The target is an HNH domain-containing protein from Christensenella, possibly a single domain of it.

Target sequence: MKKASTKACEISPEVKRAVAERDGGICVVCGRNVGLPEGHYVPRSKLGMGIPENIVCICRECHEKQHARGCGELVRRRMKEYLEEKYPGFPDEDRVYHKYPEELRL

Starting nanobody, numbered sequentially along the chain: QVQLQESGGGLVEAGGSLRLSCLGSGLVSRINRMGWFRQAPGKEREFVASIERYGSSTNYADSVKGRFTISRDNAKNTVYLQMSSLKPEDTAVYYCAGLTYRGILVWGQGTQVTVSS

All structures and outcomes here are computed with a structural model, so they are plausible predictions that no measurement has verified.

Round 1 tries L99R+L105F in the binder's CDR3, and computed binding stays about level. The model cannot place either the variant or the starting nanobody reliably on the target, so there are no contacts to compare. The start remains the best design so far.

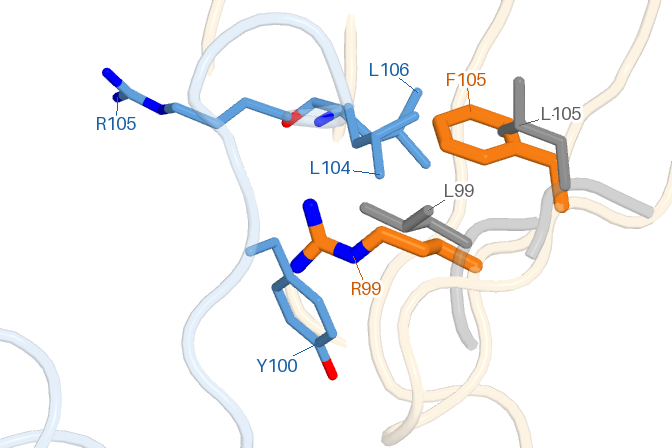
Binder substitutions L99R+L105F near target Y100, L104, R105 and L106, with old side chains gray, new ones orange and target residues blue. In every panel, a dashed line is a polar contact in that particular model; the text goes by what most predictions agree on, which may be fewer bonds.

In round 2, R33M+N59L+L105I is expected to reduce affinity. CDR1 and CDR2 each trade a polar side chain for a hydrophobic one, and CDR3 exchanges leucine for its isomer. The placement stays uncertain, leaving the decline unexplained.

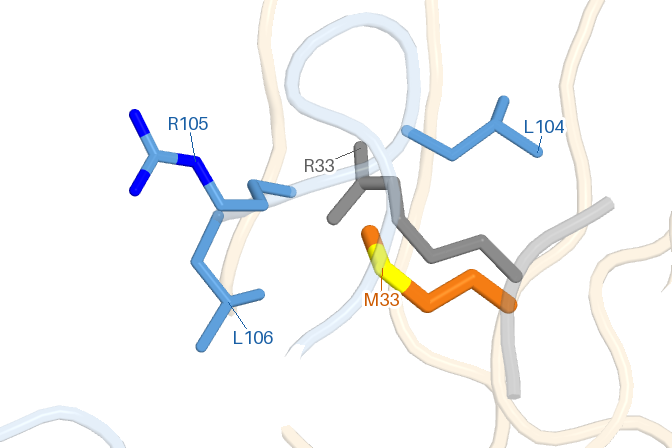
R33M on the binder, with target L104, R105 and L106.

Round 3, S50G+Y101H, ties with the start by the score. Removing a small CDR2 side chain and shrinking a CDR3 ring brings no defined binding mode, and neither substitution is kept.

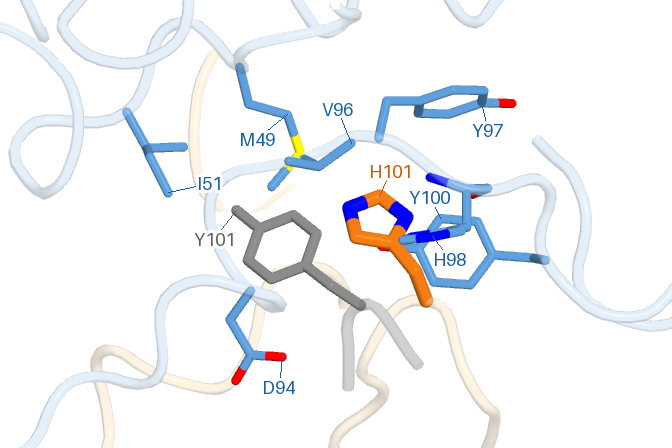
Y101H among target M49, I51, D94, V96, Y97, H98 and Y100.

With R33Q+Y54N+R102P in round 4, computed binding goes down. Two positive charges and an aromatic ring disappear across the three loops, and proline restricts the CDR3 backbone. Without a trustworthy complex, none can be singled out.

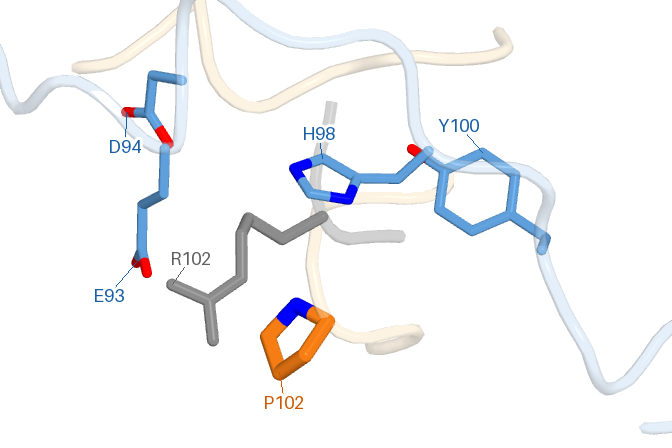
R102P beside target E93, D94, H98 and Y100.

S29D+Y54V, in round 5, is inferior by the score. CDR1 gains a negative charge and CDR2 swaps a broad ring for a short branched side chain, but no dependable contacts show why this matters.

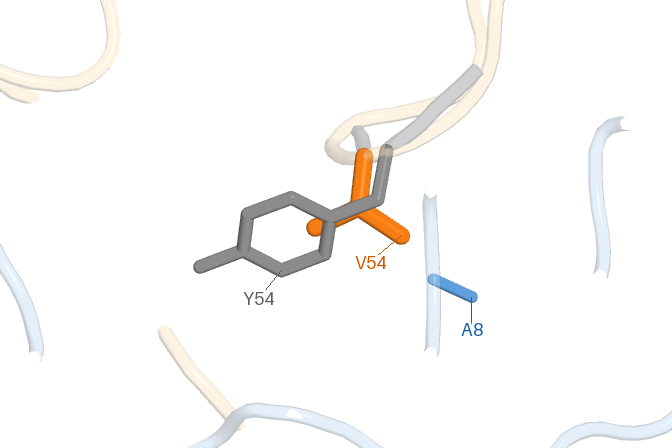
Y54V near target A8, with the old binder laid onto the new pose.

Round 6 tests Y54M+L99P, which is expected to reduce affinity. Flexible methionine replaces the CDR2 tyrosine, while proline removes a backbone hydrogen-bond donor from CDR3. The binder's position remains unresolved.

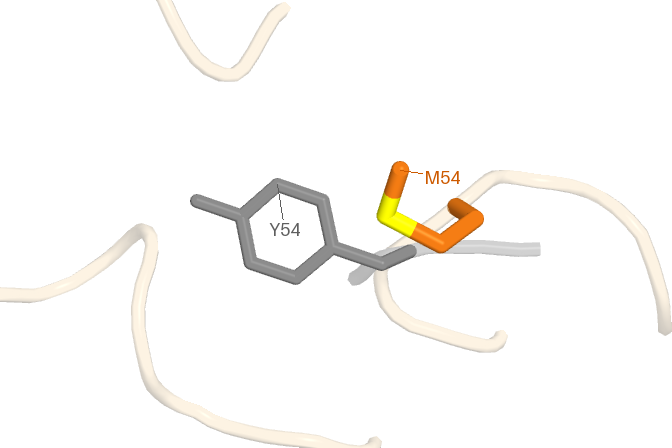
Y54M, with the old binder laid onto the new pose and no target residue near enough to draw.

Computed binding falls with Y54R+Y101R in round 7. Two aromatic side chains become long, positively charged ones, and the docking is still uncertain. Every replacement of binder Y54 so far has come with a decline, though always alongside other substitutions.

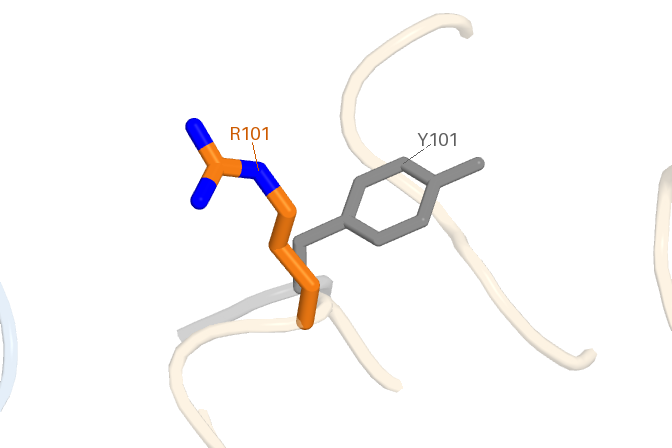
Y54R+Y101R viewed at Y101R, with the old binder laid onto the new pose and no target residue within drawing range.

Round 8 makes S29P alone, and predicted affinity is essentially unchanged. Stiffening this point of CDR1 does not settle the nanobody onto a site, so serine stays.

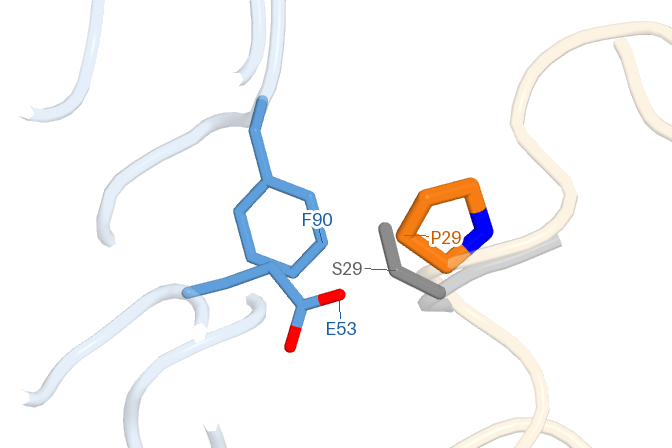
S29P next to target E53 and F90.

For round 9, G35Y+N59D+Y101W comes out inferior by the score. It adds bulk in CDR1 and CDR3 and an acid in CDR2. The modelled complex is too doubtful to reveal a cause.

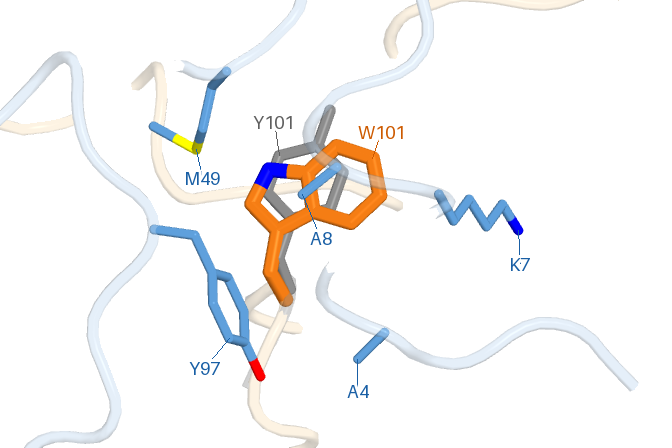
Y101W with target A4, K7, A8, M49 and Y97, the old binder laid onto the new pose.

Round 10 brings Y101F+R102L, and computed binding goes down. Stripping a hydroxyl and a charge makes CDR3 more hydrophobic without giving it an identifiable place on the target.

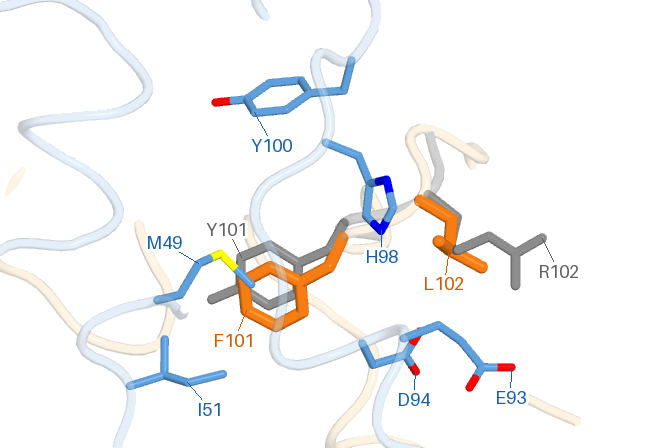
Y101F+R102L with target M49, I51, E93, D94, H98 and Y100.

N32I+R33I, in round 11, is expected to reduce affinity. Two neighboring polar residues of CDR1 become branched and nonpolar, again with no reliable contacts to interpret. The start is still the best design so far.

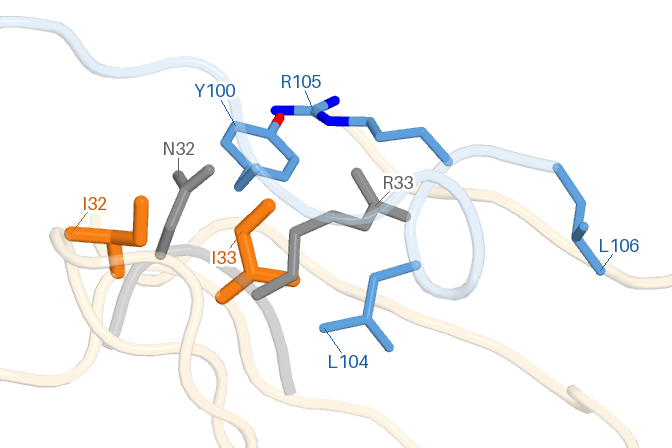
N32I+R33I near target Y100, L104, R105 and L106.

Round 12 tries R33A+E52F, and computed binding goes up. The nanobody now takes a defined position, with A33 in CDR1 touching target L106 and F52 in CDR2 lying against target Y100 and L106. Exchanging two charged side chains for a methyl group and a ring plausibly suits these hydrophobic partners. Methionine, glutamine and isoleucine at binder position 33 all appeared in poorer variants, so small size may matter, but the gain could equally come from F52. Both substitutions are carried forward.

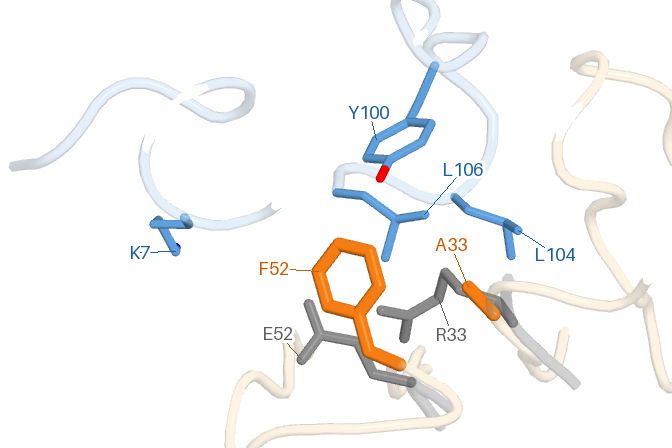
R33A+E52F with target K7, Y100, L104 and L106.

In round 13, S57G+Y101F is inferior by the score, and the placement becomes uncertain again. Binder S57 in CDR2 only grazes target K7 in the best design so far. Binder Y101 rests against target M49, I51, F90 and D94, with a backbone hydrogen bond to target H98. Phenylalanine keeps the ring and backbone, so the missing hydroxyl may matter near the acidic D94, or glycine may loosen CDR2. Neither is kept.

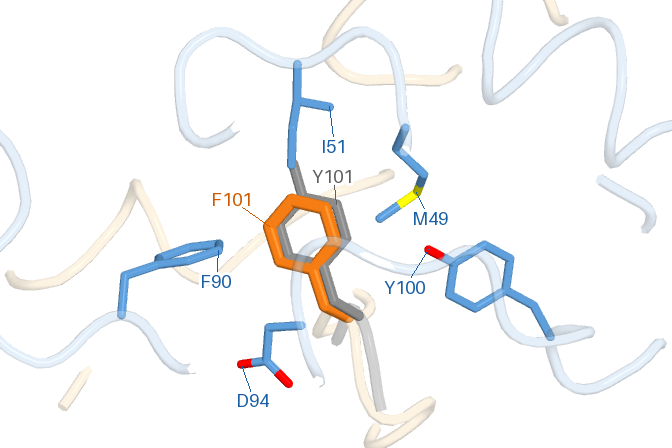
Y101F surrounded by target M49, I51, F90, D94 and Y100.

The CDR1 substitutions S29Y+R30L+I31L of round 14 are expected to enhance affinity. Where S29 only brushes target E53 and F90, Y29 lies against E53, Y87, P88 and F90 and hydrogen-bonds to the P88 backbone. Tyrosine seems well matched to this patch, offering a flat face for aromatic and proline rings as well as a polar tip. L30 retains contact with target F90 but gives up what R30 had besides: contact with P91, a hydrogen bond to the G89 backbone and a salt bridge to D94. Binder position 31 has no consistent partner before or after.

Elsewhere, binder L99 gains contact with target L106, and binder T100 forms a backbone hydrogen bond with target Y100. In the framework, F37 loses target E103 and L104, and F47 loses L104. Y29 is the likeliest source of the gain, although it is not tested alone. All three substitutions enter the best design so far.

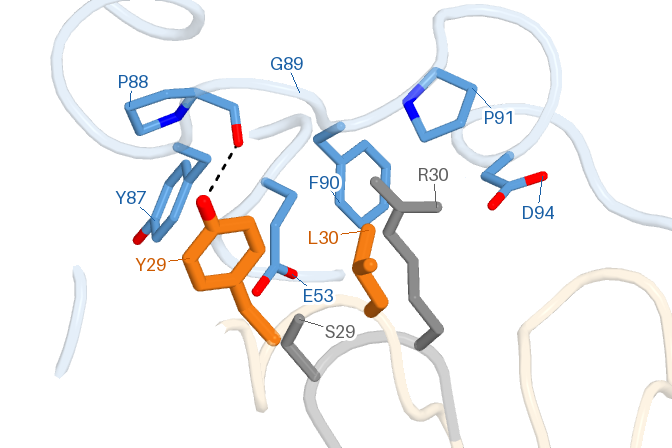
S29Y+R30L with target E53, Y87, P88, G89, F90, P91 and D94.

Computed binding drops sharply with Y29D+Y101L in round 15. Both tyrosines touch target F90, with Y29 also covering E53, Y87 and P88, and Y101 covering M49, I51 and D94. Aspartate would bring a negative charge close to target E53, and leucine lacks the ring's breadth. Either could explain why the model no longer finds a clear binding mode, and the pair is discarded.

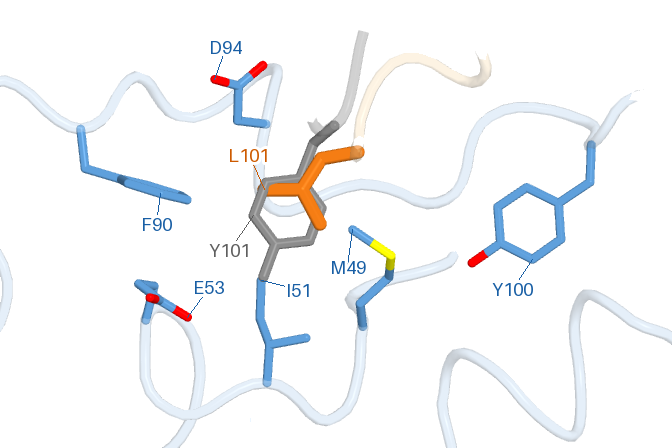
Y101L with target M49, I51, E53, F90, D94 and Y100.

Round 16, Y29V+G103L, is far inferior by the score and leaves no reliable complex. Valine cannot reproduce the ring contacts of Y29 or its hydrogen bond to target P88. Binder G103 in CDR3 only skims target Y100 and L104, but leucine there might crowd them or disfavor a turn that glycine allows. The two effects cannot be separated, and both original residues stay.

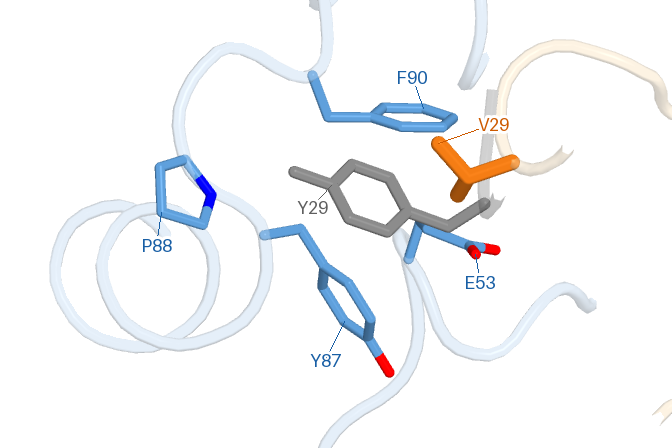
Y29V facing target E53, Y87, P88 and F90.

With S50R in round 17, computed binding goes up. In CDR2, S50 already touches target L106, and R50 keeps that contact while adding a hydrogen bond to its backbone. Arginine's long side chain can rest against the leucine while its tip donates to a backbone oxygen. L106 ends the modelled chain, so a terminal negative charge may help too, though it would be absent if the natural protein continues. This gain belongs to a single substitution, which joins the best design so far.

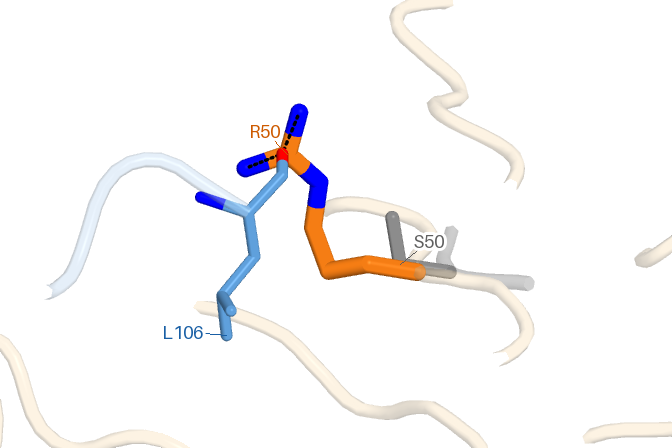
S50R beside target L106.

Round 18 tests L30D+R102V, which is expected to reduce affinity greatly. Binder L30 sits against target F90, and binder R102 against the acidic E93 and D94. The variant offers a charge to the hydrophobic ring and a nonpolar side chain to the acids, a likely mismatch at both places. Its placement is unreliable, and it is dropped.

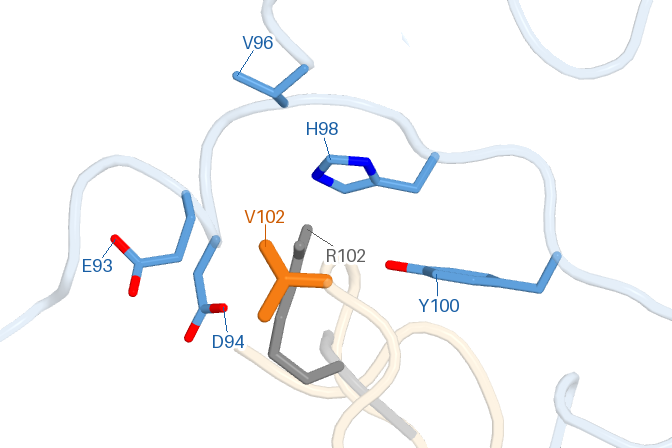
R102V near target E93, D94, V96, H98 and Y100.

In round 19, Y29A+R53L+G103R is far inferior by the score, with no settled position on the target. Alanine removes the ring that covers target Y87, P88 and F90. Leucine in CDR2 cannot keep the salt bridge from binder R53 to target E53, and arginine adds bulk where G103 approaches target Y100 and L104. Any of these could contribute, and none is kept.

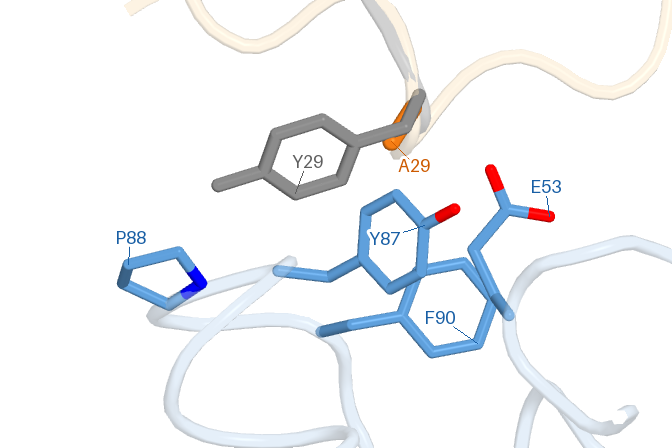
Y29A with target E53, Y87, P88 and F90, the variant laid onto the earlier design's pose.

The best design overall is that of round 17, carrying S29Y+R30L+I31L+R33A+S50R+E52F. It is far superior to the start by the score, although its interface is predicted with only moderate confidence.

Final sequence: QVQLQESGGGLVEAGGSLRLSCLGSGLVYLLNAMGWFRQAPGKEREFVARIFRYGSSTNYADSVKGRFTISRDNAKNTVYLQMSSLKPEDTAVYYCAGLTYRGILVWGQGTQVTVSS

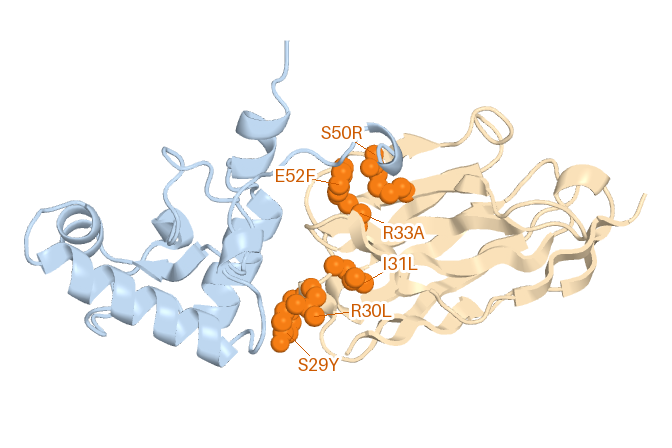
The final complex, with the target pale blue, the binder pale orange and side chains that differ from the start as orange spheres.

The predictions favor a binder that covers the region around target F90 with aromatic and hydrophobic side chains: Y29 over Y87, P88 and F90, L30 against F90, and Y101 across M49, I51, F90 and D94. A second anchor is target L106, surrounded by binder F37, F47, R50 and N59, the last two hydrogen-bonding to its backbone. Arginine at position 50 is the only gain traced to one substitution. Nearby, target Y100 meets binder L99 and hydrogen-bonds with N32 and T100. A33 and F52 accompany the first defined complex but are not among the final contacts, so their lasting role is unclear.

The target's acids pair with positive or polar groups: binder R53 with E53, R102 with E93 and D94, and framework R72 and N74 with E14. Binder Y54 adds contact with target E14, V15 and P52. The predictions argue against small or acidic residues at binder position 29, an acid at 30, replacing Y101, nonpolar substitutes for R53 or R102, and bulk at G103. Each of these cautions rests on combined substitutions, so the individual costs remain uncertain.